User: What chemical problem does this site on DndE, a DNA sulfur modification protein from Halanaerobiales, pose for an antibody Fv?

Target: MASRLKTTEKTMEILKDLEQKSNLRPNILARIAINLAIQNSISPDNNDINYDNKGLEFHRQTLFGDYEQLIKSMISQKLNKHLTEEEFFPEITKFYLEEGVKLLESEYNYANNFERFFKNLINK

Starting Fv: VH: EVQLVESGGGLVQPGGSLRLSCAASGYSISIFTMHWVRQAPGKGLEWVARVVPFEGGTSYNQKFKGRFTLSVDNSKNTAYLQMNSLRAEDTAVYYCARLALFWWGQGTLVTVSS VL: DIQMTQSPSSLSASVGDRVTITCRSSQSLSGSNGKGNLHWYQQKPGKAPKLLIYTADYLKSGVPSRFSGSGSGTDFTLTISSLQPEDFATYFCSQLAGGVDTFGQGTKVEIK

This is the structural model for those sequences.
């Protein structure tokens, strides 16, 4: 059973830049990114991208905090299937993290109130 | 499944008004940037307006100088484009799109002609 | 306002050809990496645009790997490594970072 996840090098660079600009820790930004990707109808079923593992390392508990079961349920509902532990972490989790960080970077340019934007995503 | 559906297009006379709707389903319209983009027949894409969530406000292409107003009704999960003082050059297909133009509706045709 | 200029405006190609389309911005695009929200779209007649590449070089999920993007600052490129029959379309770039959002004028890719 995997307990750790490494991001791509690019995602590490983005998370560090956003940390400096937002004062949010990378694990919080990662949770927001995962939620953003889930809400945007991104599906791993057609994904042929191979991710590197040269980036930031997250312990599973640090990444999810108390939200792991909620996130797993959200992904299961999105994909309309039950996820085994082996399917959920790290591969499907990394897919949503990597795609979500790209979306978060893209949306950053439009946010006038970055803290409120993230707060509303978390509180949903 | 996320969908954006435009409606409200049609034939209108010069100087007239029309309100376009963009009904969203599968997500809350209030949490992602939403755009209106138009395309005149045989022409390229032209940005019209956007709304940025969380008190980020609206922005408009200056070409339309106060004639067009973007608004959002969160209770209906719908965005609107109010178009006033319409001109022949406003004839176009109008698209709504979300999250920096990642997902587009199918468009609604507006024809401004006598 | 940032203007986006595509080149060429049209091209003719055969199935299997490598196709390259460029997009140049009038100013360096903002953002931490000089890419802004530089996106590439495909549009077929009577259809809405479809996103292919976002943030200059991120391939959208579900888009075939023959599509790729590159560039930063002012010069950006969309490449189709081996053109397929379904790839004959018009391609647009856009920049969505800051102020006014703008599109390139389009590049029509036609069968030779």
């Amino acid at each position: 059973m995997a307990s750790r996840l490494k991001t791509t090098e690019k995602t590490m660079e983005i998370l560090k830049d956003l940390e400096q600009k937002s004062n949010l820790r990378p694990n919080i930004l990662a949770r927001i990114a995962i939620n953003l990707a889930i809400q945007n109808s991104i599906s791993p079923d057609n994904n042929d991208i191979n991710y590197d593992n040269k980036g930031l390392e997250f312990h599973r508990q640090t990444l999810f905090g108390d939200y792991e079961q909620l996130i797993k349920s959200m992904i299961s509902q999105k994909l309309n299937k039950h996820l085994t532990e082996e399917e959920f972490f790290p591969e499907i989790t990394k897919f949503y993290l990597e795609e979500g960080v790209k979306l978060l970077e893209s949306e950053y340019n439009y946010a006038n109130n970055f803290e409120r934007f993230f707060k509303n995503l978390i509180n949903k | 499944e996320v969908q954006l559906v435009e409606s409200g297009g049609g034939l209108v006379q010069p100087g007239g008004s029309l309100r376009l709707s963009c009904a969203a389903s599968g997500y809350s319209i209030s949490i992602f940037t939403m755009h209106w983009v138009r395309q005149a027949p045989g022409k390229g894409l032209e940005w019209v307006a956007r709304v940025v969530p969380f008190e980020g406000g609206t922005s408009y292409n200056q070409k339309f100088k106060g004639r067009f107003t973007l608004s959002v009704d969160n209770s209906k999960n719908t965005a609107y484009l109010q178009m006033n003082s319409l001109r022949a050059e406003d004839t176009a297909v109008y698209y709504c799109a979300r999250l920096a133009l990642f997902w587009w509706g199918q468009g609604t045709l507006v024809t401004v002609s006598s | 306002d940032i203007q986006m200029t595509q080149s060429p405006s049209s091209l003719s190609a055969s199935v299997g050809d490598r196709v390259t389309i460029t997009c140049r911005s009038s100013q360096s695009l903002s953002g931490s990496n000089g890419k802004g929200n530089l996106h590439w779209y495909q549009q077929k007649p009577g259809k809405a645009p479809k996103l292919l590449i976002y943030t200059a070089d991120y391939l959208k999920s579900g888009v075939p790997s023959r599509f790729s993007g590159s560039g930063s600052g002012t010069d950006f490129t969309l490449t189709i490594s081996s053109l397929q029959p379904e790839d004959f379309a018009t391609y647009f770039c856009s920049q969505l970072a800051g102020g006014v959002d703008t599109f390139g004028q389009g590049t029509k890719v036609e069968i030779k």

Reply: The largely helical surface mixes exposed hydrophobic side chains (L36, L103, Y110, F117) with acids (E105, E107) and bases (K10, K102). A binder must cover the former without stranding the charges away from water or a partner.

Binding changes here reflect how a model scores each variant's predicted interface, so structures and outcomes are computed, not measured. H: and L: mark the heavy and light chains, each numbered sequentially; target residues have no prefix.

User: What do H:T33S, H:F54Y, L:S32R and L:K35R do?

Reply: Predicted affinity increases, and this becomes the working design. In CDR-L1, L:S32 only grazed the target, whereas L:R32 lies against E13 and I14 and forms a salt bridge with E105, a plausible source of the gain. L:R35 remains near the like-charged K10. H:S33 keeps the hydrogen bonds to E107 but leaves Y110, and H:Y54 trades F117 for R116. No substitution is isolated.

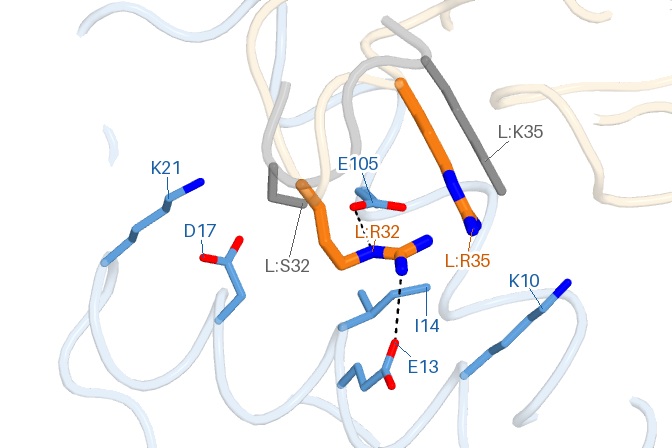
L:S32R and L:K35R near target K10, E13, I14 and E105, with old side chains gray, new ones orange and target residues blue. Throughout, dashed lines are the polar contacts of just the one model drawn; the text goes by what most predictions agree on, which may be fewer bonds.

User: What about L:R32L with L:Y54K?

Reply: The pair is predicted to destabilize the complex greatly, leaving no reliable pose. Leucine cannot reproduce the salt bridge to E105. Framework residue L:Y54 hydrogen-bonded to E99 and rested against K102, which a lysine might repel. Either could be responsible.

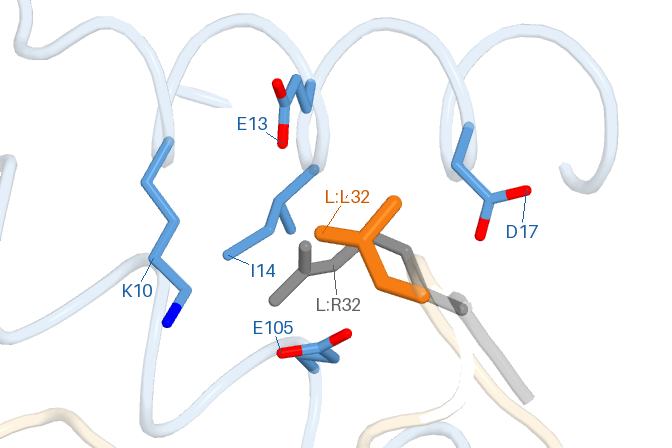
L:R32L with target E13, I14, D17 and E105.

User: And H:S33I, H:E55Y and L:T55N?

Reply: Predicted affinity is about the same, so the working design stays. H:I33 exchanges a side-chain hydrogen bond to E107 for packing against E107 and Y110. H:Y55 adds bonds to the backbone of N112 and N113, and L:N55 bonds to E105. The added contacts bring no net benefit.

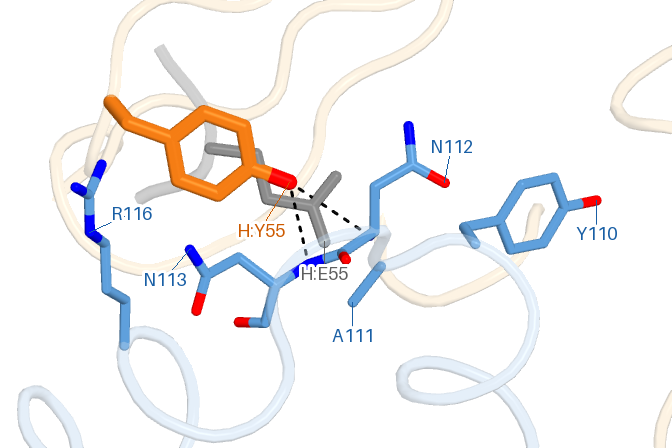
H:E55Y beside target N112, N113 and R116.

User: How does the trial with H:S33K, H:E55Q and L:R32N fare?

Reply: It is far inferior by the score, and its binding position is uncertain. Asparagine is shorter than arginine and lacks a charge to pair with E105. Lysine may be too long for the place H:S33 occupied beside E107, while H:E55 had touched N113. These explanations remain guesses.

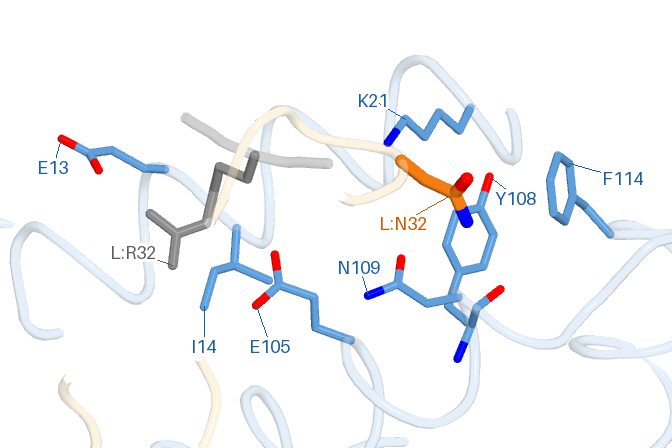
L:R32N, with the variant laid onto the earlier design's pose, near target E13, I14 and E105.

User: Suppose the substitutions are H:I31V, H:F102G, L:S61N and L:L96R.

Reply: Predicted affinity is essentially unchanged, and none is kept. H:G102 gives up packing on L103 and S106, and H:V31 loses a backbone bond to N120. Meanwhile L:N61 adds contact with I42, L:R96 bonds to the backbone of N109 and Y110, and H:R98 gains a salt bridge with E107. Gains and losses may cancel.

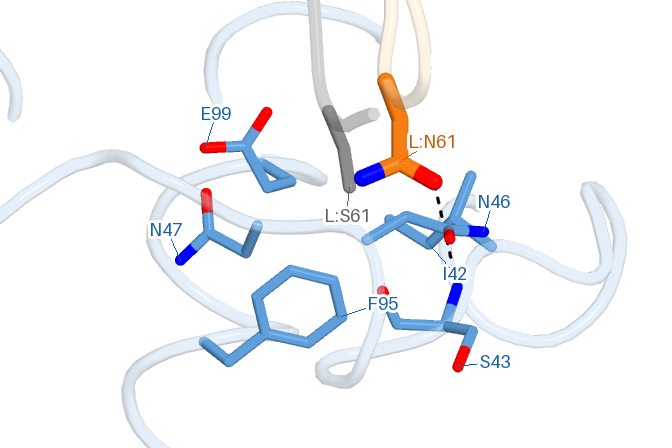
L:S61N near target I42 and S43.

User: What happens with H:Y54S, H:A100I, L:N37S and L:L96T?

Reply: The variant is about level by the score and is not adopted. H:S54 touches F117 instead of R116 and N120. H:I100 still covers S106 and Y110 but loses its backbone bond to E107. L:S37 and L:T96 largely withdraw from N109, while L:Y58 gains a bond to E105. The contacts do not explain why so much loss is tolerated.

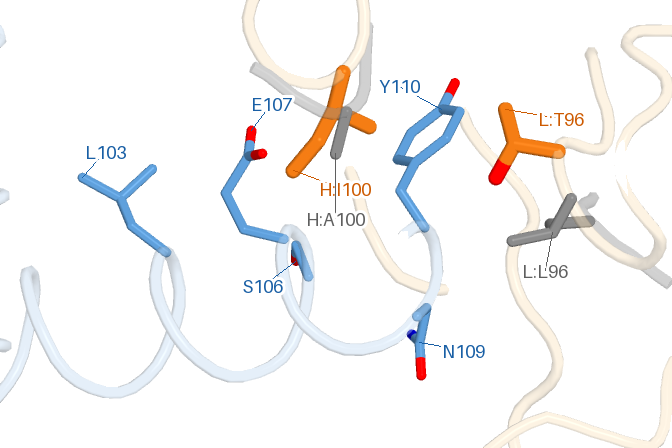
H:A100I and L:L96T around target S106, E107, N109 and Y110.

User: What of H:R50G, L:G36L, L:Y58N and L:L96I?

Reply: Predicted affinity is much lower, and the model cannot place the binder with confidence. H:R50 and L:L96 both lay against Y110, and L:Y58 covered K10, I14 and K102. Shrinking H:R50 and L:Y58 probably removes useful surface. L:G36 had no stable contact, though replacing a glycine can distort a loop.

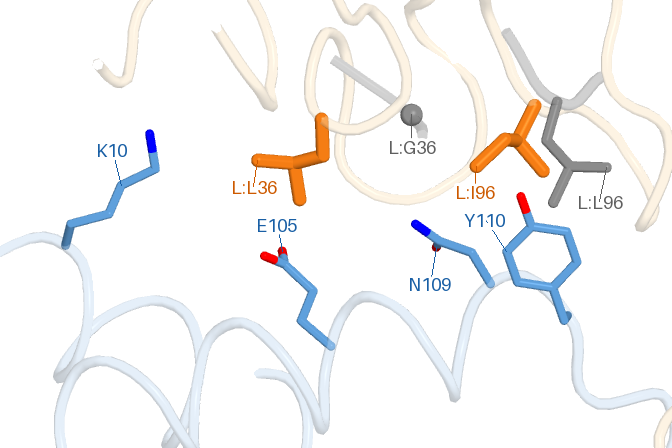
L:L96I and L:G36L near target E105, N109 and Y110.

User: And H:R98S, L:R32L, L:Y54R and L:D101V?

Reply: Predicted affinity decreases sharply, with no dependable pose. Each replaced residue had a polar partner: H:R98 with N40, L:R32 with E105, L:Y54 with E99 and L:D101 with Y110. Leucine and valine side chains cannot hydrogen-bond, and the other replacements change reach, so several losses may add up.

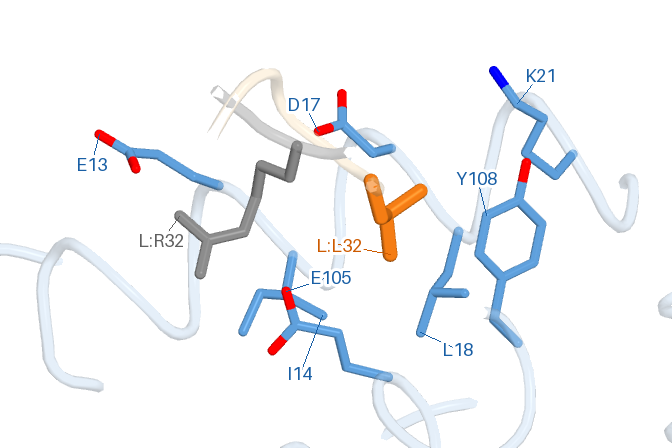
L:R32L among target E13, I14, E105 and Y108.

User: What follows from H:L99F and L:N37L?

Reply: Together they are predicted to stabilize the complex greatly, giving a new working design. In CDR-H3, H:F99 keeps the leucine's contacts with N40, L103 and E107 and also reaches L36. L:L37 trades a hydrogen bond to N109 for packing across S106, N109 and Y110. Better burial of nonpolar surface is a likely reason, though the credit cannot be divided. H:S33 releases E107, which H:Y54 now bonds to, and H:R50 gains a bond to Y110.

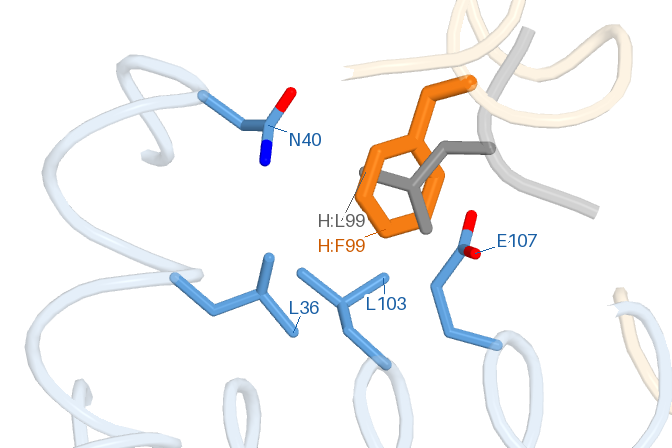
H:L99F with target L36, N40, L103 and E107.

User: How about H:I31L, H:V52I, H:F102A and L:R32S?

Reply: This set is far inferior by the score. In the working design, L:R32 now lies against Y108 and N112 and bonds to N109 and the A111 backbone; serine manages only a bond to D17. H:A102 leaves L103. H:L31 retains K124 and H:I52 sits closer against Y110, so the shortened side chains are the likelier causes.

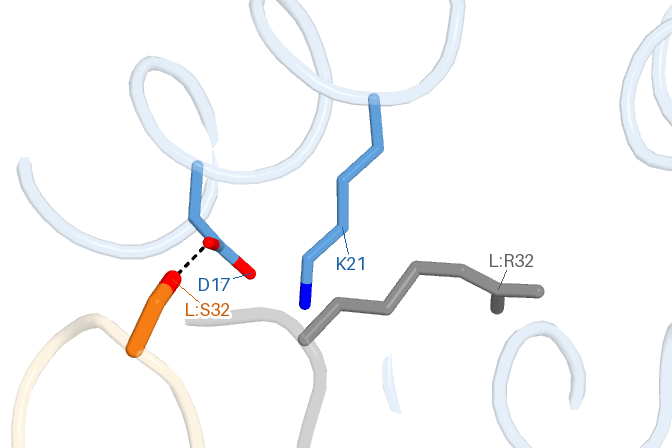
L:R32S, with the old binder laid onto the new pose, near target D17 and K21.

User: What do H:F32Y, H:F99N, L:G31Y and L:R32S give?

Reply: Predicted affinity is much lower. H:N99 bonds to N40 and E107 but abandons L36 and L103, and L:S32 makes only glancing contact. H:Y32 preserves packing on L36 and F117, while L:Y31 adds a bond to E105. The new hydrogen bonds apparently cannot replace what the phenylalanine and arginine supplied.

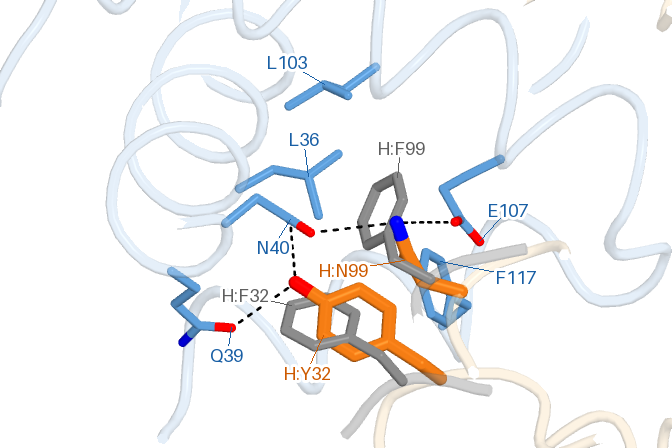
H:F32Y and H:F99N facing target L36, N40, L103, E107 and F117.

User: Consider H:Y27S, L:R35V and L:L59N.

Reply: They are predicted to destabilize the complex severely, and no trustworthy pose emerges. L:R35, although near K10, formed a salt bridge with E105 that valine cannot make. L:L59 touched I49, a hydrophobic partner less suited to asparagine. H:Y27 had no lasting target contact but may support its own loop.

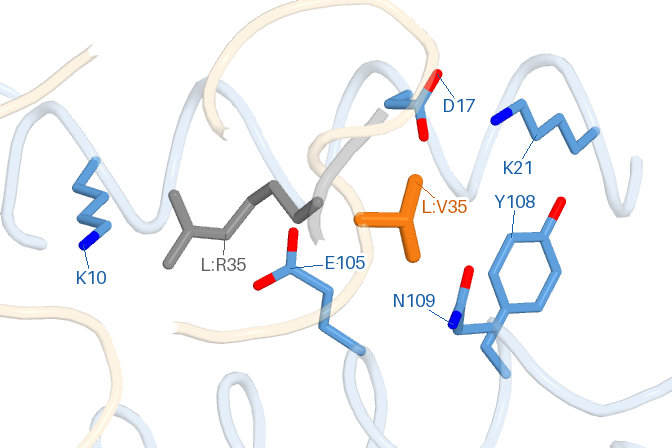
L:R35V near target K10 and E105.

User: And H:V52I, H:Y54W and L:L29S?

Reply: Predicted affinity is higher, and all are carried into the working design. In CDR-H2, H:W54 gives up the tyrosine's hydrogen bonds but spreads over E107, A111, R116, F117 and N120. H:I52 packs against Y110, which valine only brushed. Broader coverage plausibly helps, as may new bonds from CDR-H1 to E107, N120 and K124. L:S29, like the leucine, makes no persistent contact.

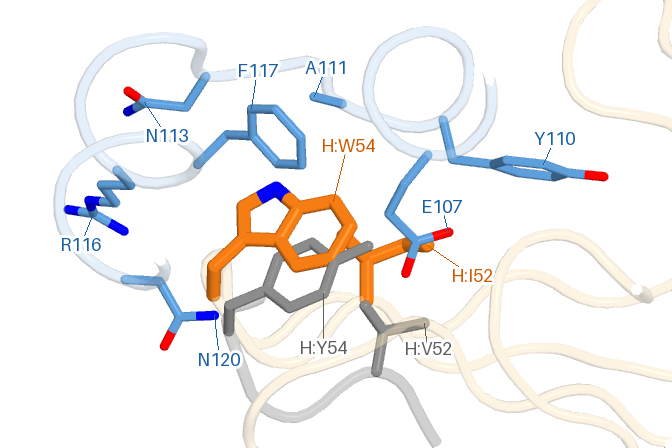
H:Y54W and H:V52I with target E107, Y110, R116, F117 and N120.

User: What about H:F32L, H:S33I, H:F102S and L:R32L?

Reply: Predicted affinity decreases steeply. L:L32 finds packing on L18, K21, E105 and Y108, but loses the arginine's bonds to the Y108 and A111 backbone. H:S102 no longer covers L103 and S106. H:L32 still touches L36, and H:I33 again swaps a hydrogen bond for packing. Nonpolar bulk seems a poor substitute for L:R32, though other changes share the suspicion.

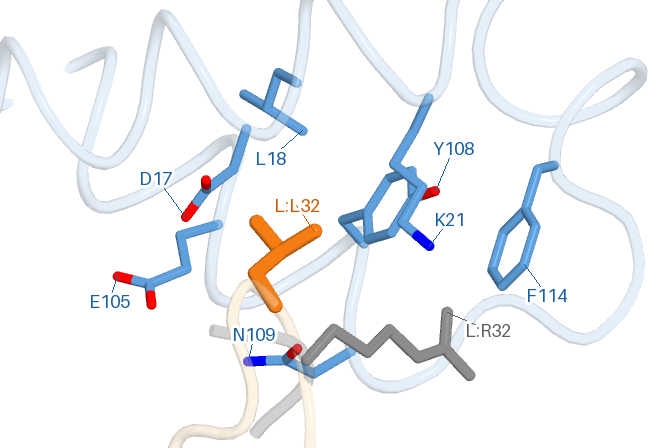
L:R32L among target L18, K21, E105 and Y108.

User: And the trial with H:F32M, H:R50M, L:Y58Q and H:L101I?

Reply: By the score, it is far inferior. The methionines retain contact with L36 and Y110 respectively, and H:I101 reaches L103. However, L:Q58 touches K10 in place of the tyrosine's packing on K102 and bond to E105, and H:F99 slips off L36 and E107. Exchanging flat rings for flexible chains may loosen the fit.

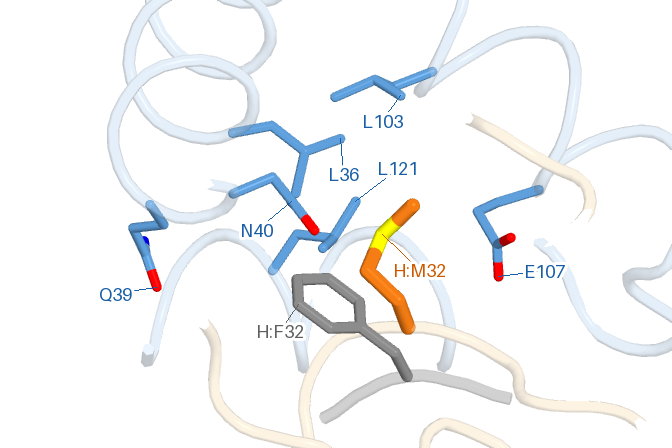
H:F32M near target L36 and E107.

User: Which design is best overall, and what does this target want?

Reply: The best carries H:T33S, H:V52I, H:F54W, H:L99F, L:L29S, L:S32R, L:K35R and L:N37L. Its predicted affinity is far higher than at the start, and its interface is modelled confidently.

Final Fv: VH: EVQLVESGGGLVQPGGSLRLSCAASGYSISIFSMHWVRQAPGKGLEWVARVIPWEGGTSYNQKFKGRFTLSVDNSKNTAYLQMNSLRAEDTAVYYCARFALFWWGQGTLVTVSS VL: DIQMTQSPSSLSASVGDRVTITCRSSQSSSGRNGRGLLHWYQQKPGKAPKLLIYTADYLKSGVPSRFSGSGSGTDFTLTISSLQPEDFATYFCSQLAGGVDTFGQGTKVEIK

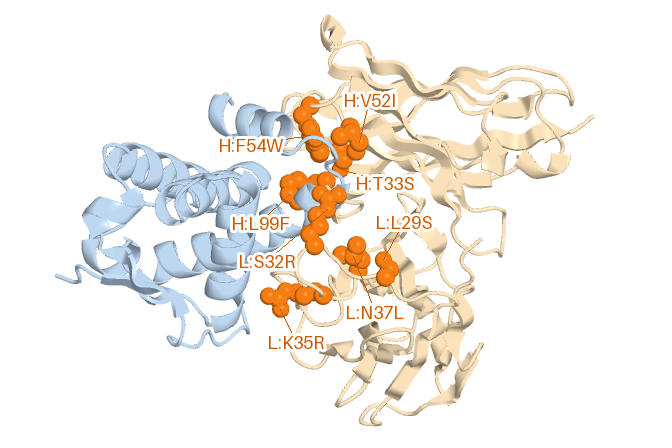
The whole final complex, with the target pale blue, the binder pale orange and side chains that differ from the start as orange spheres.

The predictions favor broad aromatic side chains at H:F99, against L36 and L103, and at H:W54, against R116 and F117. They favor aliphatic packing from H:I52 on Y110 and L:L37 on N109, with H:R50, L:L96 and L:D101 also surrounding Y110. In CDR-L1 they favor long, positive hydrogen-bond donors: L:R32 reaching the Y108 and A111 backbone, and L:R35 pairing with E13 and E105. The tyrosines L:Y54 and L:Y58 beside K102 appear worth keeping.

They disfavor replacing L:R32, since every such variant fared far worse, and caution against a small polar residue in place of H:F99 or a positive charge in place of L:Y54. Extra hydrogen bonds do not reliably raise predicted affinity. Because substitutions always came in groups, each of these preferences is an inference.